The target was a DUF6641 family protein from Betaproteobacteria.

Target sequence: MALLNGLKLVAAKRSSQNTPTMQRRHKMLKQLEEQINLAQAIAAGSTYAPTKQKKVLNAETGERVTLNVPKRIKQWWWEQNGKCNISVRYGAKIIELSKGKNAIECASAELLSTLALLRDAVIEGELDAQLEQASQAVRPNAK

Starting minibinder: DEEEEEFEYEEFFDEQWEEADEFVEEFLRRMGVEDPAEKIRYEFYFYDYFWRRLREYYFRYYRRR

Predicted structure:
């Protein structure tokens, strides 16, 4: 078809949003959003109470039912002597942001800005190596 | 592919750990451990043990079904 020769024909590609790197970023960003919401609620003297979907088996019918249940948000930070320590997590794993460093220390007043900086760093890909390391590609031959 | 299996295990682990972590926190509360740094140290040991044991289960049995 000679008329088609004037067009750029391509194979449709999967969005880069589905790559393992982007999946890890998305997971981390969701967790960071929860931590920021929690920190904001505490600062405002209010409560952050998200829900999650949980699939359970109904023993009487044998059906799997999806319920909305409270989601337990584990707080990443604690305060000590006017300072704040943050254990940054990917899933349940604590991340080492640099060699041997498994926490961030900041002034207590800087908690929210520190979490926001972490969020921006994840968006920009600055933590991709740490996220990949935390995700681990496991080989069954470890002795 | 192996990266997809890794994400599937991560999701499986996180789901199981949410309940296990609750147990660990209750256990530490009963033992009088309230300092956050101490709780994190104990959590590390439980997490490391649980991660490794569940990983063996997941790749040997759960994935096979």
């Amino acid at each position: 078809m000679a008329l088609l020769n004037g067009l750029k024909l391509v194979a449709a590609k999967r969005s880069s949003q589905n790559t393992p790197t982007m999946q890890r970023r998305h997971k981390m960003l969701k967790q960071l959003e929860e931590q920021i919401n929690l920190a904001q609620a505490i600062a405002a003297g209010s409560t952050y109470a998200p829900t999650k979907q949980k699939k359970v088996l109904n023993a009487e019918t044998g059906e799997r039912v999806t319920l909305n249940v409270p989601k337990r948000i584990k707080q990443w930070w604690w305060e000590q002597n006017g300072k704040c320590n943050i254990s940054v997590r990917y899933g349940a794993k604590i991340i080492e942001l640099s060699k041997g460093k498994n926490a961030i220390e900041c002034a207590s007043a800087e908690l929210l800005s520190t979490l926001a900086l972490l969020r921006d760093a994840v968006i920009e890909g600055e933590l991709d190596a740490q996220l990949e390391q935390a995700s681990q590609a496991v080989r069954p031959n470890a002795k | 592919d192996e990266e997809e299996e890794e994400f599937e295990y991560e999701e499986f682990f996180d789901e199981q750990w949410e309940e296990a972590d609750e147990f660990v926190e209750e256990f530490l509360r009963r033992m009088g451990v309230e300092d956050p740094a101490e709780k994190i140290r104990y959590e590390f040991y439980f997490y490391d043990y649980f991660w490794r044991r569940l990983r063996e289960y997941y790749f040997r049995y759960y994935r096979r079904r």

All structures were modeled, so every effect on binding is a prediction rather than a measurement.

In round 1, E22R+E25R sent computed binding sharply down, and the starting design remained the template for further edits. On binder helix 1, Glu22 had rested against target Arg72, while Glu25 had formed salt bridges with target Arg72 and Lys74. The variant could not be placed reliably on the target. Arginines facing this basic patch were probably repelled, though neither edit was tested alone.

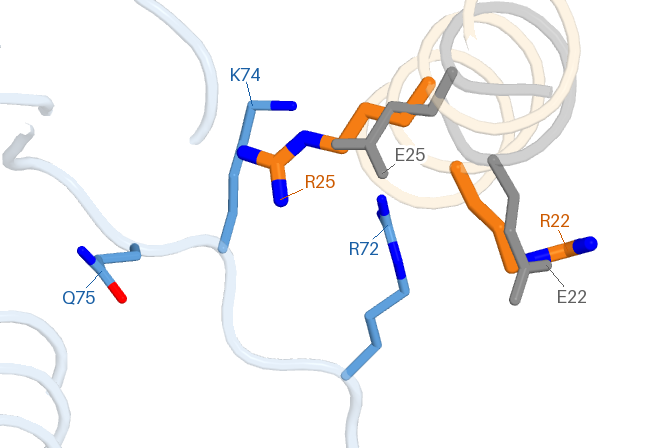
E22R+E25R laid onto the template's pose, with old side chains in gray, new ones in orange, and target Arg72, Lys74 and Gln75 in blue. Each close-up shows one of several predicted models, with close polar atoms joined by dashes; the text counts only contacts that most of the models share.

W17L, in round 2, was predicted to be damaging and was dropped. Trp17 on binder helix 1 had covered target Ala92, and with leucine no convincing binding mode emerged. The broad indole ring probably supplied a surface that the smaller side chain could not match.

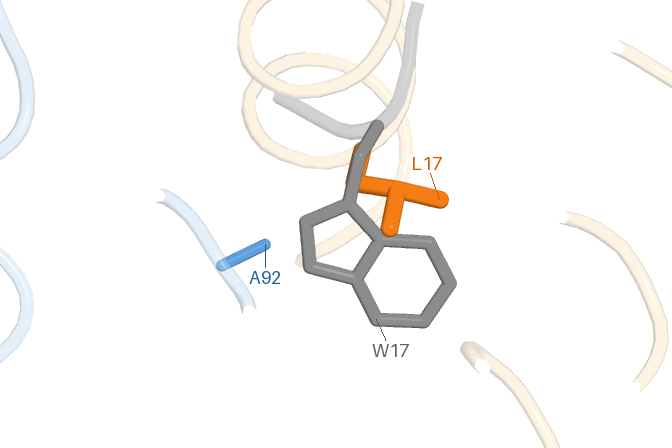
W17L beside target Ala92.

Round 3 tried F13A+Y47F, which was predicted to be neutral and was not kept. Phe13 on binder helix 1 had only grazed target Ala92, so alanine gave up little. On helix 2, Phe47 lay against target Ala92 and Lys93 just as tyrosine had, suggesting that the hydroxyl was dispensable.

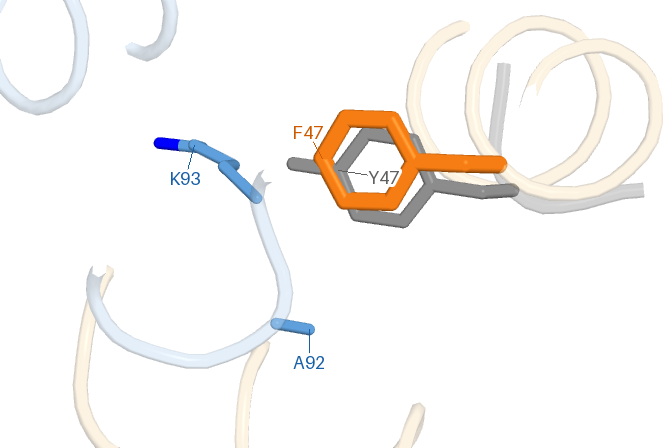
Y47F with target Ala92 and Lys93.

With E10D+E43K in round 4, the design was predicted to bind far more weakly, and the template stood. Glu10 on binder helix 1 had paired with target Lys27 and hydrogen-bonded to target Tyr90 and Ser135, while Glu43 on helix 2 had bridged target Lys74 and Arg89. The variant's placement was uncertain. The shorter aspartate may have fallen short of its partners, and lysine likely met repulsion, but the effects could not be separated.

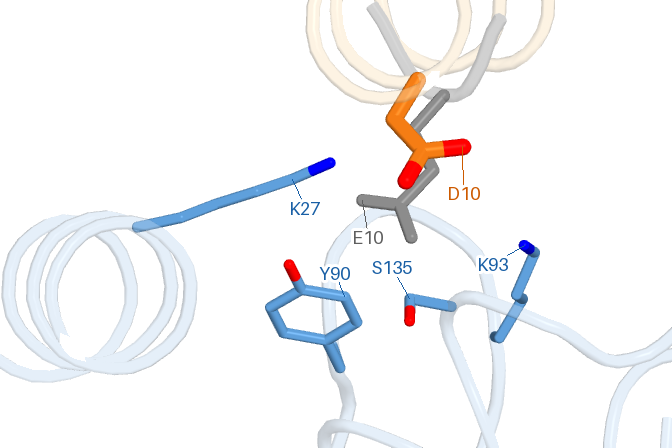
E10D among target Lys27, Tyr90, Lys93 and Ser135.

E25Y, in round 5, was predicted to diminish binding and was discarded. Tyrosine leaned on target Arg72 in place of the glutamate's salt bridges, and the binder shifted. Its helix 1 picked up contacts with target Val138 and Arg139, but binder Pro36 and Ile40 left target Trp78, and binder Asp21 stopped packing against target Lys74. Accommodating the bulky ring may have cost more than the new contacts returned.

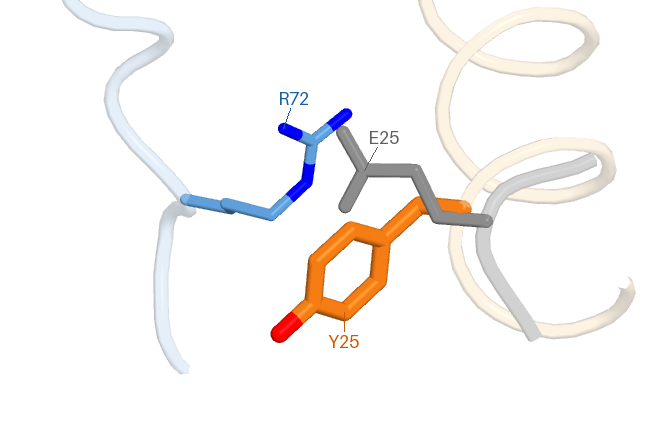
E25Y near target Arg72, with the old binder laid onto the new pose.

In round 6, F44Q+W51M was predicted to boost binding greatly, and this variant became the template. On binder helix 2, Phe44 had made no lasting contact, whereas Gln44 hydrogen-bonded to the backbone of target Ala92 and Ile94 and nestled against target Lys93 and Ile94. Binder Asp48 also gained a salt bridge to that lysine, although binder Asp21 lost its packing against target Lys74. A glutamine amide can both donate and accept hydrogen bonds, which suits the exposed backbone of a loop. Binder position 51 held no steady contact before or after, making F44Q the likelier cause, though it was never isolated.

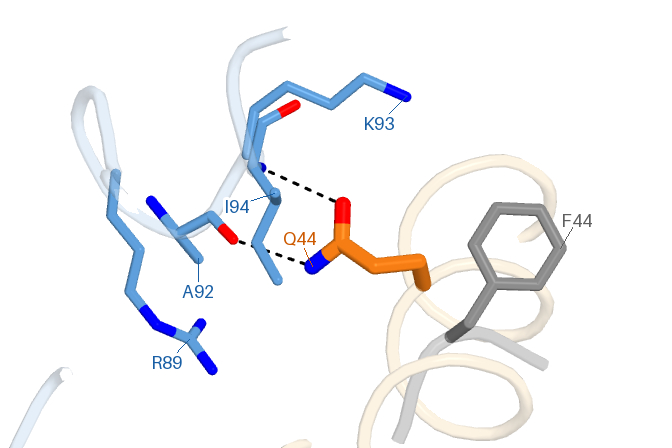
F44Q with target Arg89, Ala92, Lys93 and Ile94.

Computed binding went down with I40Y in round 7, so isoleucine stayed. Ile40 on binder helix 2 had touched target Trp78 and Ile94, and tyrosine retained only the latter. The binder moved, gaining contacts with target Arg72 and Val138 but losing the hydrogen bonds from its Gln44 to the target backbone. The ring was probably too large to let helix 2 sit snugly against the loop.

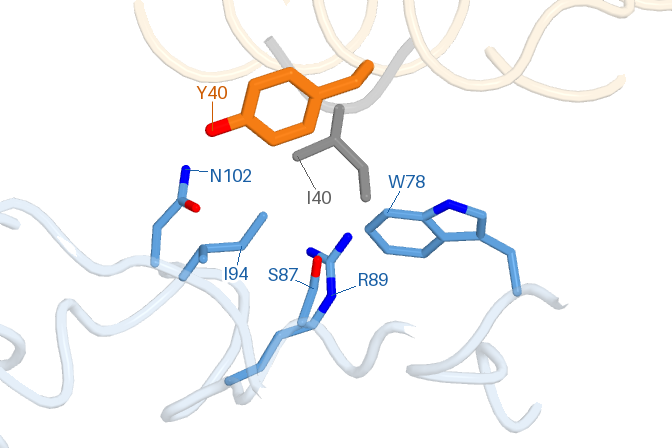
I40Y among target Trp78, Ser87, Arg89, Ile94 and Asn102.

Round 8's E6Q was predicted to be tolerated, with no gain to carry forward. Glu6 on binder helix 1 had formed a salt bridge with target Arg24, whereas glutamine hydrogen-bonded to target Ser135 and Arg139. One set of polar contacts apparently stood in for the other.

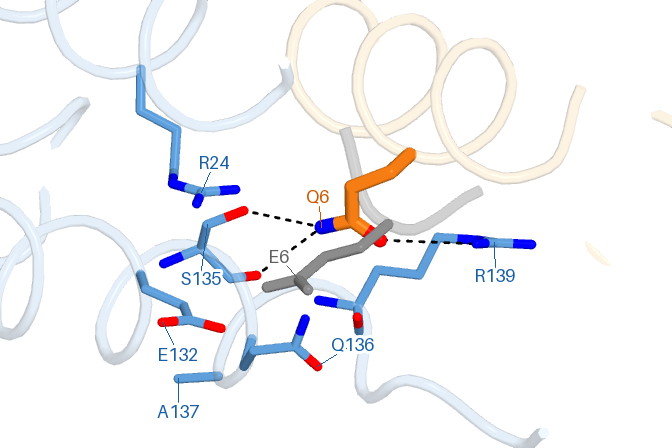
E6Q with nearby target residues, including Arg24, Ser135 and Arg139.

In round 9, E43Q was predicted to be deleterious and was set aside. Binder Glu43 had been salt-bridged to target Lys74 and Arg89, which glutamine merely brushed. New contacts with target Ala137, Val138 and Pro140 did not make up the difference. Because glutamine is nearly the same size as glutamate, the result pointed to a need for negative charge here, consistent with round 4.

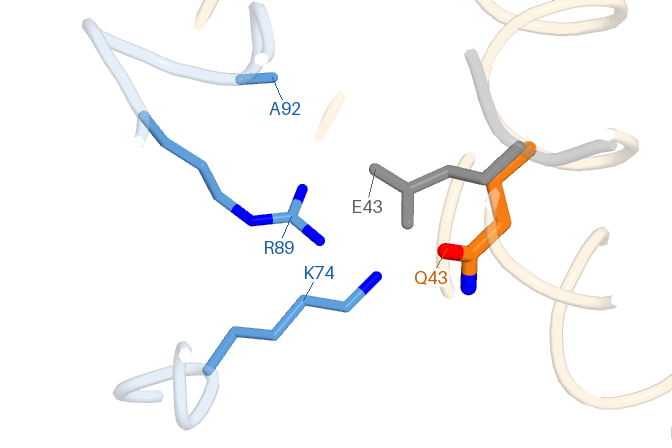
E43Q facing target Lys74, Arg89 and Ala92.

E6D+E18A left computed binding about level in round 10, and the template was retained. These helix 1 edits removed the salt bridges from binder Glu6 to target Arg24 and from binder Glu18 to target Lys52, while binder Glu22 regained contact with target Arg72. The lost ion pairs seemed to matter less than those of binder Glu43, perhaps because water competed for them more easily.

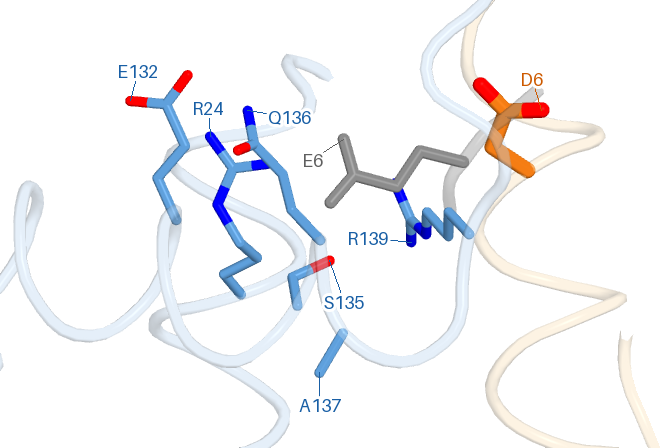
E6D near target residues including Arg24, Ser135 and Arg139.

Round 11 brought E56L, which was predicted to be neutral and was not adopted. Neither glutamate nor leucine at this helix 2 position engaged the target consistently, which probably explained why removing the charge mattered so little.

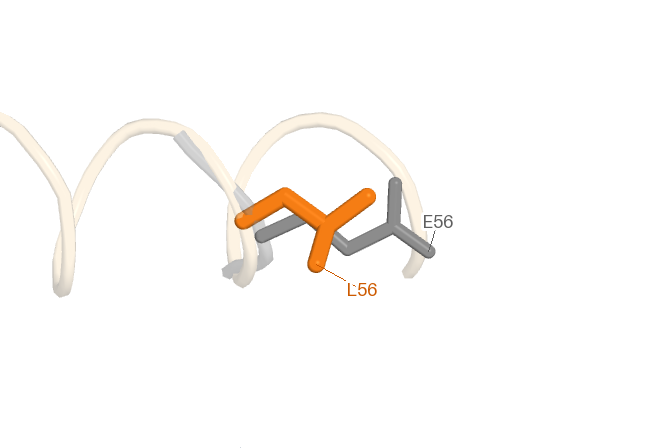
E56L with the old binder laid onto the new pose and no target residue close enough to draw.

E4V, in round 12, was predicted to be tolerated and left the template as it was. This site near the start of binder helix 1 formed no stable contact with either side chain. Binder Gln44 stopped packing against target Lys93, as it had in rounds 8 and 11, so that particular contact appeared expendable.

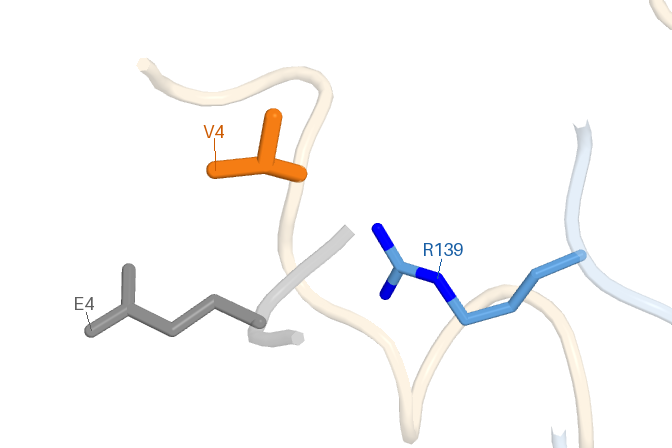
E4V and target Arg139, with the old binder laid onto the new pose.

In round 13, E25A was predicted to bind about as tightly as the template and was not carried forward. Alanine gave up the salt bridges to target Arg72 and Lys74 and added nothing. In this template, at least, the binder could spare that charge. The earlier losses with tyrosine and arginine therefore more plausibly reflected added bulk, repulsion or the accompanying E22R.

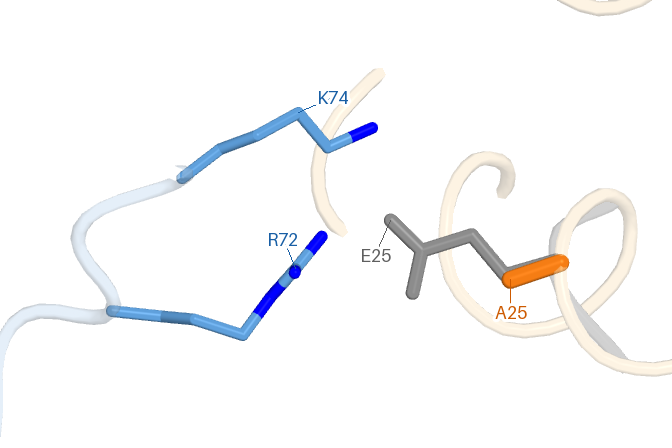
E25A opposite target Arg72 and Lys74.

Computed binding hardly changed with E2P+E56D in round 14, and neither edit was kept. Neither binder position had a persistent target partner before or after. Proline often breaks helices, but at the very start of helix 1 it probably had little to disrupt.

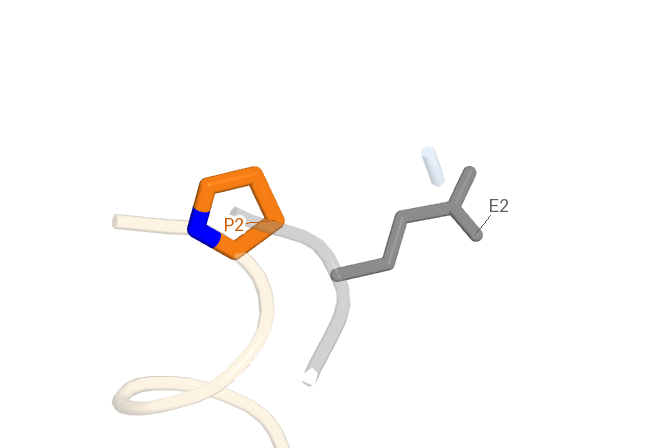
E2P with the old binder laid onto the new pose and no target residue within drawing range.

F59T, in round 15, was predicted to be neutral, so the template held. Phe59, late in binder helix 2, had lain against target Pro140, which threonine scarcely reached. Binder Arg55 settled against target Arg139 and Pro140, possibly compensating for the missing ring.

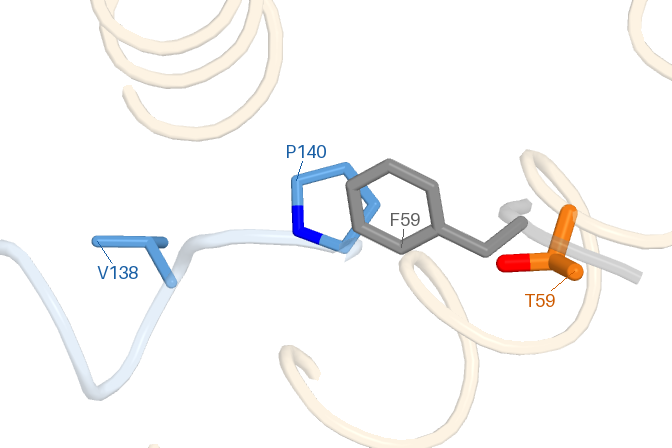
F59T beside target Val138 and Pro140.

Round 16's E56Q left predicted binding essentially unchanged and was passed over. Like leucine and aspartate before it, glutamine found no regular partner on the target, reinforcing the view that binder position 56 lay outside the working interface.

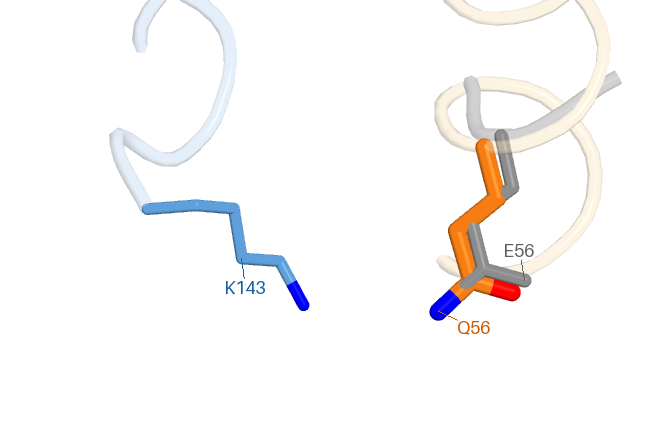
E56Q with target Lys143.

With A20I in round 17, the design was predicted to bind more tightly and became the template. Neither alanine nor isoleucine at this helix 1 site made sustained contact with the target, yet the binder repositioned. Its Glu3 gained salt bridges to target Arg24 and Arg139, and its Asp21 again pressed against target Lys74. The larger hydrophobic side chain may have adjusted the packing between the binder's helices, though the contacts did not establish a mechanism.

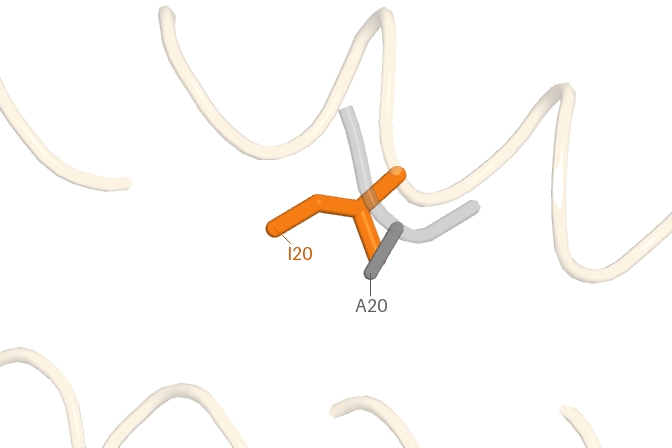
A20I, with no target residue near enough to be shown.

In round 18, I40V+R55M was predicted to be severely damaging and was rejected. On binder helix 2, Val40 still touched target Ile94, while Met55 lay against target Val138 and Arg139 instead of the arginine's partner, Pro140. The contacts that binder Glu3 and Asp21 had gained in round 17 disappeared. A smaller side chain at position 40, a lost charge at position 55, or both may have unsettled the fit, and neither edit could be blamed alone.

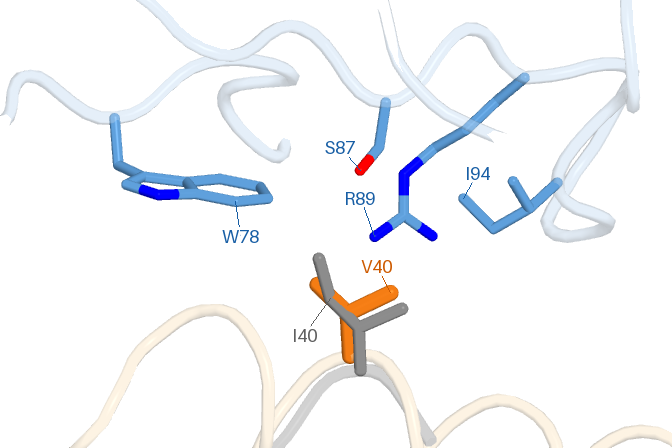
I40V among target Trp78, Ser87, Arg89 and Ile94.

The best design overall was the round 17 template, which carried A20I+F44Q+W51M and was predicted to bind far more tightly than the start.

Its sequence: DEEEEEFEYEEFFDEQWEEIDEFVEEFLRRMGVEDPAEKIRYEQYFYDYFMRRLREYYFRYYRRR

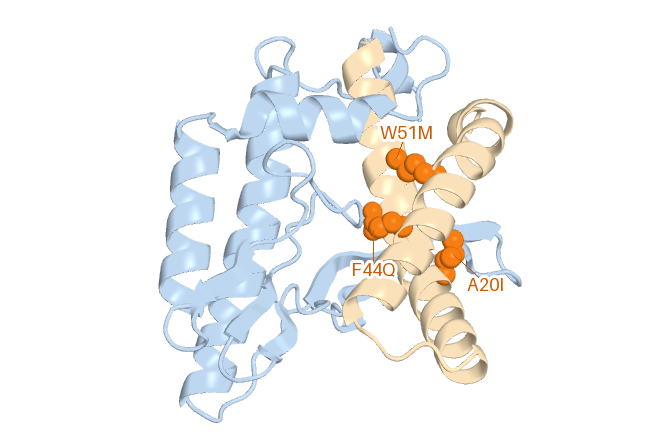
The whole final complex, with the target in pale blue, the binder in pale orange, and the side chains changed by A20I+F44Q+W51M as orange spheres.

Against this basic target surface, the predictions favored an acidic binder face with a close fit to the target loop around Ala92. On binder helix 2, that meant glutamate at position 43 for target Lys74 and Arg89, isoleucine at 40 against target Ile94, and probably glutamine at 44 to hydrogen-bond with the loop backbone. Either tyrosine or phenylalanine served at 47. On helix 1, they favored tryptophan at 17 over target Ala92, isoleucine rather than alanine at 20 as apparent indirect support, and probably glutamate at 10 to reach target Lys27, Tyr90 and Ser135.

Binder positions 2, 4, 6, 13, 18, 56 and 59 tolerated the edits tried, and 25 accepted alanine. The predictions argued against tyrosine at 25 or 40, shrinking Trp17 to leucine, and neutralizing Glu43. On the evidence of paired edits, they also disfavored I40V+R55M and placing positive charges opposite target Arg72, Lys74 and Arg89.